# Nanobody variants against a bacterial ketosteroid isomerase-like protein

Target, ketosteroid isomerase-like protein: MENAIAGLARRYFDAFQAADRAAMEALLAPDFTFTSPFDDHISREAYFTRCWPHAGSFRFRDDKAIFVDGSNCVIVYETEGKSGGTFRNAELFRFADGQLRSIDVFFGFIPKEILKQSD

Starting nanobody, numbered sequentially along the chain: QLQLVESGGGLVQAGGSMRLSCAASGTISDRVMGWHRQAPGKQRELVAKILGDITRYDDSVKGRFTISRDNTKNTVYLQMNSLKVEDTAVYYCAARPFFDTTKKYWGQGTQVTVSS

Backbone model:
């Protein structure tokens, strides 16, 4: 039986991969924040303006490693090959009241290696 | 669709300096931003690119050109110092997501002419 928090985390990735805006809006709390090496505590609205345009551009491998502690989890995942190649990330999800309150993204790649790609 | 508009080009004497700007219509914080140039009769070539705080330069411009960015203004800059006649070209701003080399957007270009 899958943990409820792990199930919610999988719904996030499924919605992002499918570009399912309605599913994502239902999952994100009104006070949701998103943090990555590129964006620091951006609002729910900024997430939909800055990050969401990339929805549907990734295929995520099915073999995610999900580590749950209370209402939080860490997901380690890898993308499947596309023209941008593959990469691995870790993300910290914090849930409250069945909704995703925040995401912190940690890159499993080095920006210098991204810059070596032929454009 | 992301739009990119270059400015700051013009005529400059050899040994001089010039700063190009590229204003983007949207967020650049998670994009590889870059400058390319195309001299008459030549292929477009990379000059510099930036992701986060990390930069990469073509060998022909190292030590003379500096790429930088201001995410709050959605703007990328190219500071060009010690200009040479061979730097004469149309300079193009480019942007792509960090995760996909095929989704690249280009500006219309700005002419830089270096006279001796």
């Amino acid at each position: 039986m899958e943990n409820a928090i792990a199930g919610l985390a999988r719904r996030y990735f499924d919605a992002f991969q499918a570009a399912d805006r309605a599913a994502m809006e239902a999952l994100l709390a009104p006070d949701f924040t998103f943090t990555s090496p590129f964006d620091d505590h951006i609002s729910r609205e900024a997430y939909f303006t800055r990050c969401w345009p990339h929805a549907g551009s990734f295929r995520f491998r099915d073999d995610k490693a999900i580590f749950v502690d209370g209402s939080n989890c860490v997901i380690v995942y890898e993308t499947e090959g596309k023209s941008g190649g593959t990469f691995r990330n870790a993300e910290l999800f914090r849930f409250a009241d069945g909704q995703l309150r925040s995401i912190d993204v940690f890159f499993g790649f080095i920006p210098k290696e991204i810059l070596k790609q032929s454009d | 669709q992301l739009q990119l508009v270059e400015s700051g080009g013009g005529l400059v004497q050899a040994g001089g300096s010039m700063r190009l700007s590229c204003a983007a219509s949207g967020t650049i914080s998670d994009r590889v931003m870059g400058w390319h140039r195309q001299a008459p009769g030549k292929q477009r070539e990379l000059v510099a690119k930036i992701l986060g705080d990390i930069t990469r330069y073509d060998d022909s411009v190292k030590g003379r050109f500096t790429i930088s960015r201001d995410n709050t203004k959605n703007t990328v800059y190219l500071q060009m110092n010690s200009l040479k006649v061979e730097d004469t070209a149309v300079y193009y701003c480019a942007a792509r997501p960090f995760f996909d080399t095929t989704k690249k957007y280009w500006g219309q270009g700005t002419q830089v002419t270096v006279s001796s």

All structures and outcomes here are computed predictions, not experimental measurements.

## p.Gly52Leu

Is the p.Gly52Leu variant predicted to improve on the starting nanobody?

Prediction: Yes, an improvement.

Gly52, in the binder's CDR2, has no side chain and only grazes target Phe38. Leucine rests against target Pro37, Phe38 and Pro111, and covering this nonpolar patch probably explains the gain. Although binder Pro97 loses touch with target His54, this variant becomes the running best.

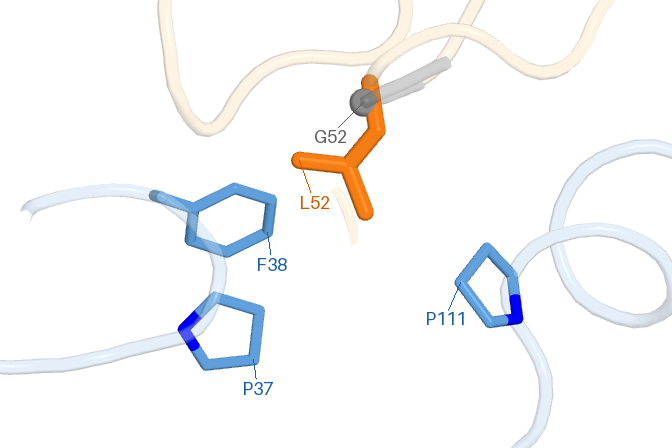
Close-up of p.Gly52Leu, with the old residue in gray, the new side chain in orange, and target Pro37, Phe38 and Pro111 in blue. Each close-up shows one of several predicted models, with close polar atoms joined by dashes; only those that persist from model to model count as bonds in the text.

## p.Pro97Leu/p.Phe98Trp

Give me a call on p.Pro97Leu/p.Phe98Trp: keep, cut, or indifferent?

Prediction: Keep; modelled binding improves.

In CDR3, Leu97 reaches target His54, where proline had no stable contact. Trp98 retains phenylalanine's contacts with target Phe38 and Phe109 and adds Phe87, Phe107 and Ile114. The larger ring plausibly fills this aromatic pocket better, though neither mutation is tested alone. Both carry forward.

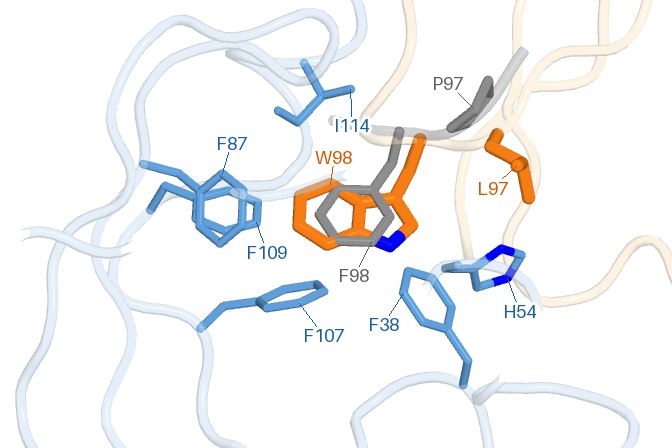
The p.Pro97Leu/p.Phe98Trp mutations with target Phe38, His54, Phe87, Phe107, Phe109 and Ile114.

## p.Arg56Leu/p.Phe99Tyr

Quick sanity check on p.Arg56Leu/p.Phe99Tyr: gain, loss, or wash?

Prediction: Gain.

In CDR2, Leu56 gives up arginine's hydrogen bond to the target Leu115 backbone but lies against both Leu115 and Lys112. In CDR3, Tyr99 keeps phenylalanine's packing with target His54 and Phe58, reaches Ser57, and hydrogen-bonds to His54. Hydrogen bonds also appear from the binder's Thr55 backbone to target Lys112, and from binder Lys104 to the target Asp119 backbone. Either mutation could be responsible, and both stay.

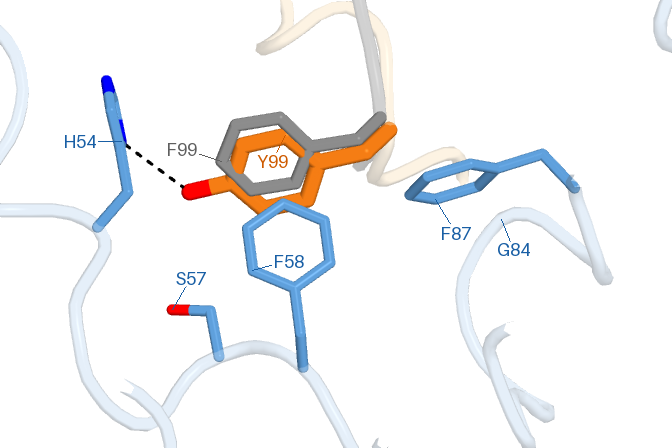
The p.Phe99Tyr mutation with target His54, Ser57, Phe58, Gly84 and Phe87.

## p.Ile54Ala

Is p.Ile54Ala expected to improve on the running best?

Prediction: Yes, an improvement.

The binder's Ile54, in CDR2, contacts target Lys112 and Leu115, whereas alanine meets Pro111 and Lys112. A smaller side chain may let the loop settle closer to this target helix. Binder Lys104 loses its hydrogen bond to the target Asp119 backbone, but Ala54 joins the running best.

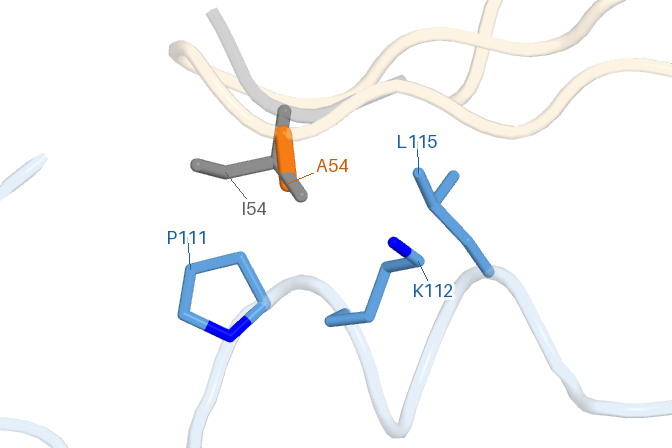
The p.Ile54Ala mutation with target Pro111, Lys112 and Leu115.

## p.Leu51Val

What is the call on p.Leu51Val: keep, cut, or indifferent?

Prediction: Indifferent; computed binding is flat.

Valine at this CDR2 position touches the same target residues as leucine: Phe38, Pro111, Ile114 and Leu115. That preserved hydrophobic packing seems sufficient, even though binder Lys49 loses a hydrogen bond to the target Gln117 backbone. Leu51 stays.

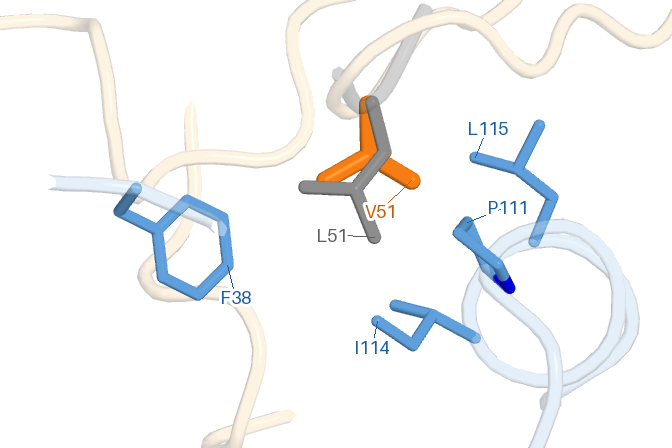
The p.Leu51Val mutation with target Phe38, Pro111, Ile114 and Leu115.

## p.Leu97Met

Quick check on p.Leu97Met: gain, loss, or wash?

Prediction: Wash.

Methionine leans on target His54 just as leucine does. These similarly sized nonpolar side chains appear interchangeable at this CDR3 position, and the running best retains Leu97.

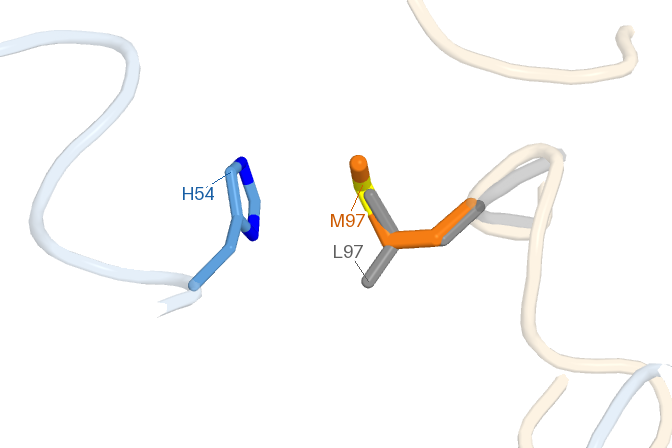
The p.Leu97Met mutation with target His54.

## p.Thr55Ala/p.Tyr99Ile

Is p.Thr55Ala/p.Tyr99Ile predicted to improve on the running best?

Prediction: No, a large step backward.

In CDR2, Ala55 lacks threonine's backbone hydrogen bond to target Lys112. Binder Ile99 keeps target Phe58 but trades His54 and Ser57 for Gly84 and Phe87, losing tyrosine's hydrogen bond. Hydrogen bonds from binder Asp30 to target His54 and from binder Arg96 to the target Ile114 backbone also vanish, suggesting a wider disturbance. The blame cannot be divided, and both mutations are dropped.

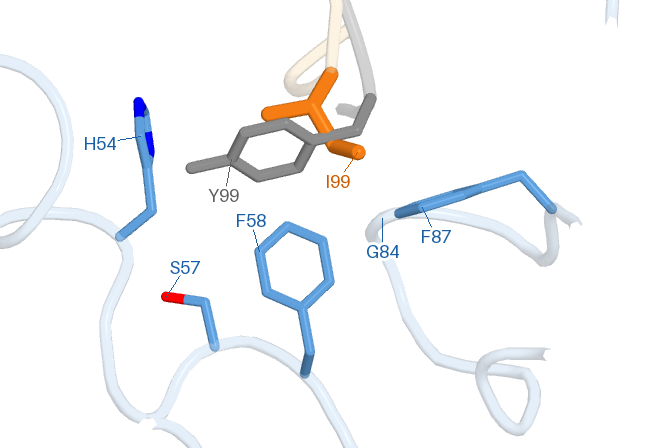
The p.Tyr99Ile mutation with target His54, Ser57, Phe58, Gly84 and Phe87.

## p.Ala54Glu/p.Tyr99Ser

Give me a call on p.Ala54Glu/p.Tyr99Ser: keep, cut, or indifferent?

Prediction: Cut; modelled binding worsens.

Binder Glu54 preserves alanine's contacts and adds a salt bridge to target Lys112. Binder Ser99 still hydrogen-bonds to target His54 and touches Phe58, losing Ser57 but gaining a backbone hydrogen bond with Gly84. These contacts do not readily explain the decline. Losing the aromatic ring at 99 or adding bulk at 54 may outweigh the new bonds.

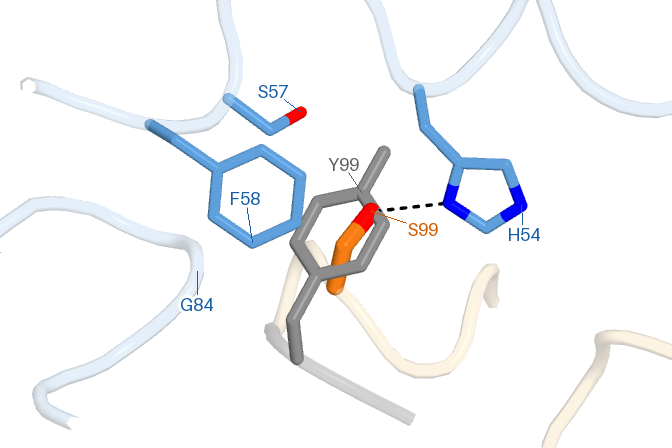
The p.Tyr99Ser mutation with target His54, Ser57, Phe58 and Gly84.

## p.Leu52Ile/p.Tyr99Ile

Quick sanity check on p.Leu52Ile/p.Tyr99Ile: gain, loss, or wash?

Prediction: A large loss.

Binder Ile52 holds leucine's contacts and adds target Phe107, while neighbouring Leu51 loses target Phe38. Binder Ile99 leaves target His54, Ser57 and Phe58 for Gly84 and Phe87. Its presence in another steep decline makes Ile99 the likelier cause, without isolating it. Neither mutation is kept.

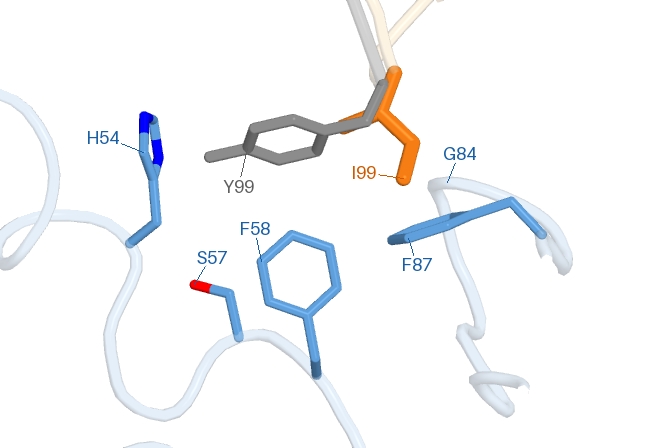
The p.Tyr99Ile mutation in this variant, with target His54, Ser57, Phe58, Gly84 and Phe87.

## p.Ala54Met

Would p.Ala54Met be expected to improve on the running best?

Prediction: No, a step backward.

Methionine touches target Lys112 but loses alanine's contact with Pro111. Since isoleucine also fares worse than alanine, this CDR2 position probably has little room beside the target helix. Ala54 remains.

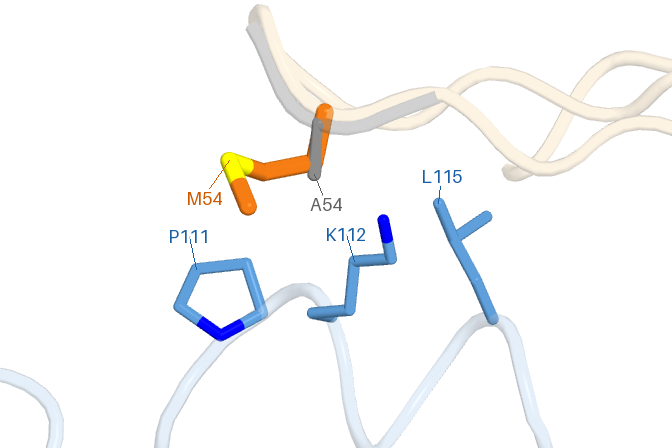
The p.Ala54Met mutation with target Pro111, Lys112 and Leu115.

## p.Tyr99Asn

What is the call on p.Tyr99Asn: keep, cut, or indifferent?

Prediction: Cut; computed binding worsens sharply.

Asparagine only brushes target Phe58, Ser83 and Gly84. Tyrosine's hydrogen bond to target His54 is gone, along with its packing against His54, Ser57 and Phe58. This lone mutation shows that binder position 99 matters, and suggests that polarity cannot replace the ring's reach and surface.

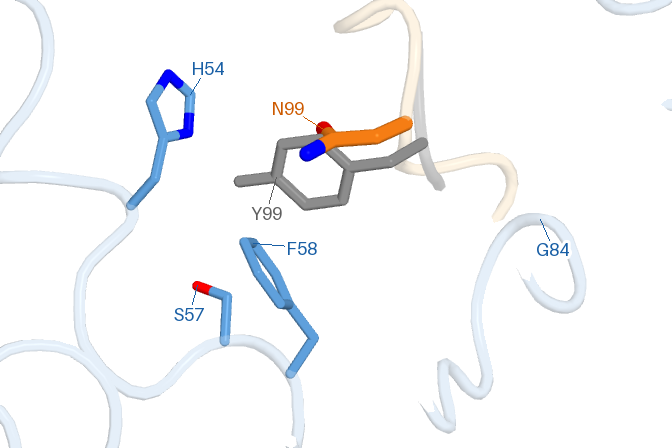
The p.Tyr99Asn mutation with target His54, Ser57, Phe58 and Gly84.

## p.Asp30Ile/p.Leu52Val

Quick check on p.Asp30Ile/p.Leu52Val: gain, loss, or wash?

Prediction: A large loss.

In the running best, CDR1's Asp30 touches target Phe38 and hydrogen-bonds to His54, while binder Leu52 covers target Pro37, Phe38 and Pro111. The variant cannot be placed reliably on the target, so its contacts are unknown. Isoleucine's side chain cannot hydrogen-bond and valine is shorter than leucine, so either might contribute. Both are discarded.

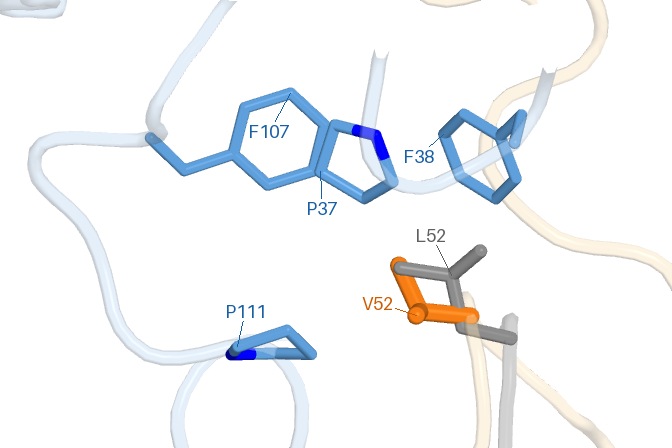
The p.Leu52Val mutation with target Pro37, Phe38, Phe107 and Pro111.

## p.Tyr99Trp

Is p.Tyr99Trp predicted to improve on the running best?

Prediction: No, a step backward.

Tryptophan still lies against target His54, Ser57 and Phe58, but lacks tyrosine's hydrogen bond to His54. The missing bond or the bulkier ring may account for the decline, while the retained packing may explain why it is milder than with asparagine. The binder keeps Tyr99.

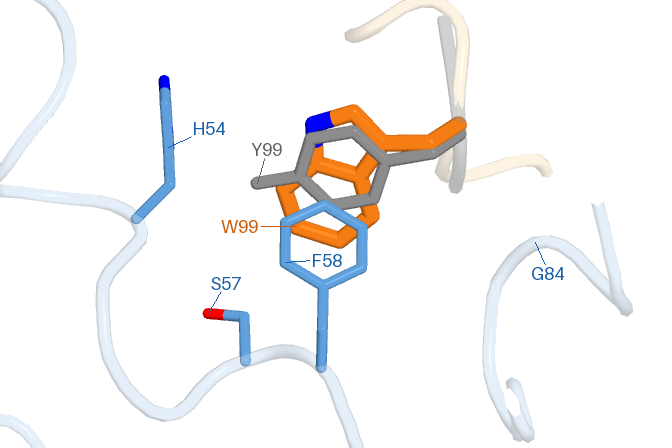
The p.Tyr99Trp mutation with target His54, Ser57, Phe58 and Gly84.

## p.Thr102Ser/p.Lys103Gly

Give me a call on p.Thr102Ser/p.Lys103Gly: keep, cut, or indifferent?

Prediction: Indifferent; modelled binding is flat.

In CDR3, residue 102 only skims target Ser83 as either threonine or serine, and residue 103 has no lasting target contact as lysine or glycine. There seems to be little here to lose. The running best is unchanged.

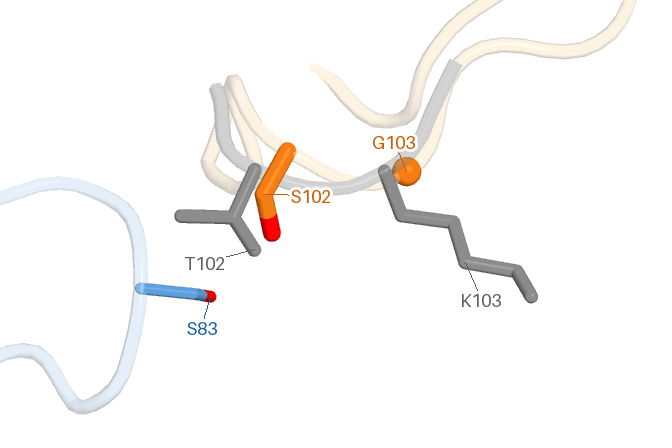
The p.Thr102Ser/p.Lys103Gly mutations with target Ser83.

## p.Leu56Ile

Quick sanity check on p.Leu56Ile: gain, loss, or wash?

Prediction: Wash.

Isoleucine keeps leucine's packing with target Lys112 and Leu115 and adds Lys116, but the binder's Thr55 backbone loses its hydrogen bond to target Lys112. The changes may offset each other. Leu56 stays in CDR2.

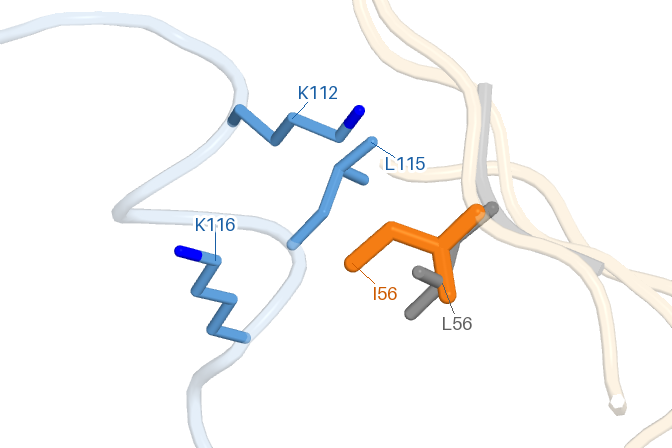
The p.Leu56Ile mutation with target Lys112, Leu115 and Lys116.

## p.Asp30Glu/p.Leu51Phe

Is p.Asp30Glu/p.Leu51Phe expected to improve on the running best?

Prediction: Yes, an improvement.

The binder's longer Glu30 keeps aspartate's contact with target Phe38 and hydrogen bond to His54, and now packs against His54 too, though it sits near the like-charged target Asp39. Binder Phe51 meets target Phe38, Pro111, Ile114 and Leu115, as leucine does, perhaps filling the space more fully. Elsewhere, binder Leu52 gains target Phe107 and binder Leu97 loses target His54. Neither mutation can be credited alone, and both are kept.

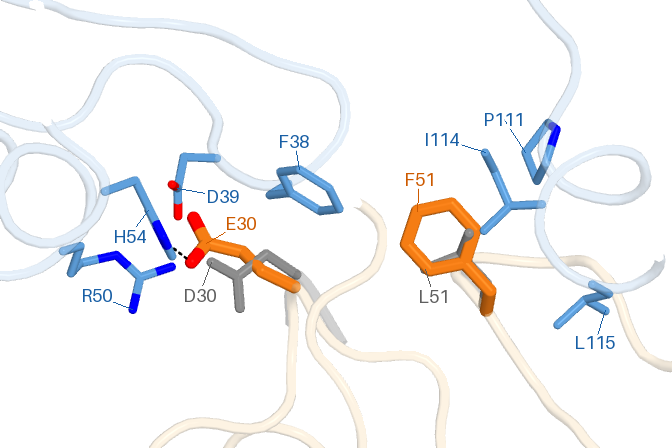
The p.Asp30Glu/p.Leu51Phe mutations with target Phe38, Asp39, Arg50, His54, Pro111, Ile114 and Leu115.

## What the predictions favor

The overall best carries p.Asp30Glu/p.Leu51Phe/p.Gly52Leu/p.Ile54Ala/p.Arg56Leu/p.Pro97Leu/p.Phe98Trp/p.Phe99Tyr. It ranks far above the starting nanobody, and its interface is predicted with confidence.

Its sequence: QLQLVESGGGLVQAGGSMRLSCAASGTISERVMGWHRQAPGKQRELVAKIFLDATLYDDSVKGRFTISRDNTKNTVYLQMNSLKVEDTAVYYCAARLWYDTTKKYWGQGTQVTVSS

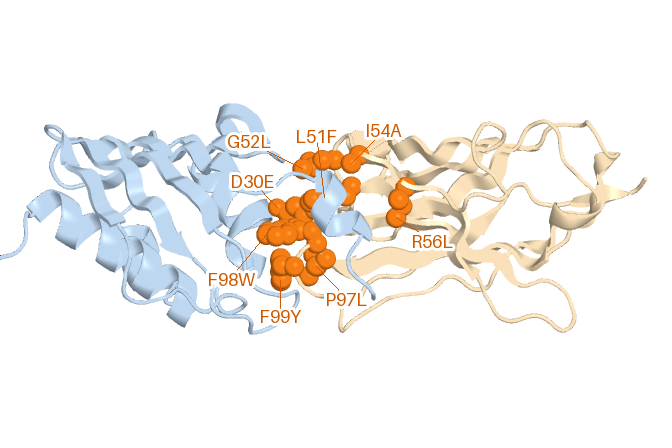
The whole final complex, with the target in pale blue, the binder in pale orange, and side chains that differ from the start as orange spheres.

In CDR3, the predictions favor tyrosine at 99, which combines ring packing against target His54, Ser57 and Phe58 with a hydrogen bond to His54. Every variant replacing it fares worse, most severely when that position loses target His54 altogether. Beside it, binder Trp98 occupies the target's phenylalanine-rich pocket, although its benefit is seen only together with Leu97.

In CDR2, they favor hydrophobic side chains at 51 and 52 over target Phe38 and Pro111, and a small alanine at 54. Leucine or isoleucine suits binder position 56, beside target Lys112 and Leu115.

Polar contacts complete the modelled interface. An acidic residue at binder position 30 hydrogen-bonds to target His54, and binder Lys49, Arg96 and Lys104 form salt bridges with target Asp119, though these basic residues are never varied.

Binder positions 97, 102 and 103 tolerate the substitutions tried. The predictions argue against bulk at binder position 54, replacing Tyr99, reducing Leu52 to glycine, and combining a nonpolar residue at 30 with a shorter one at 52.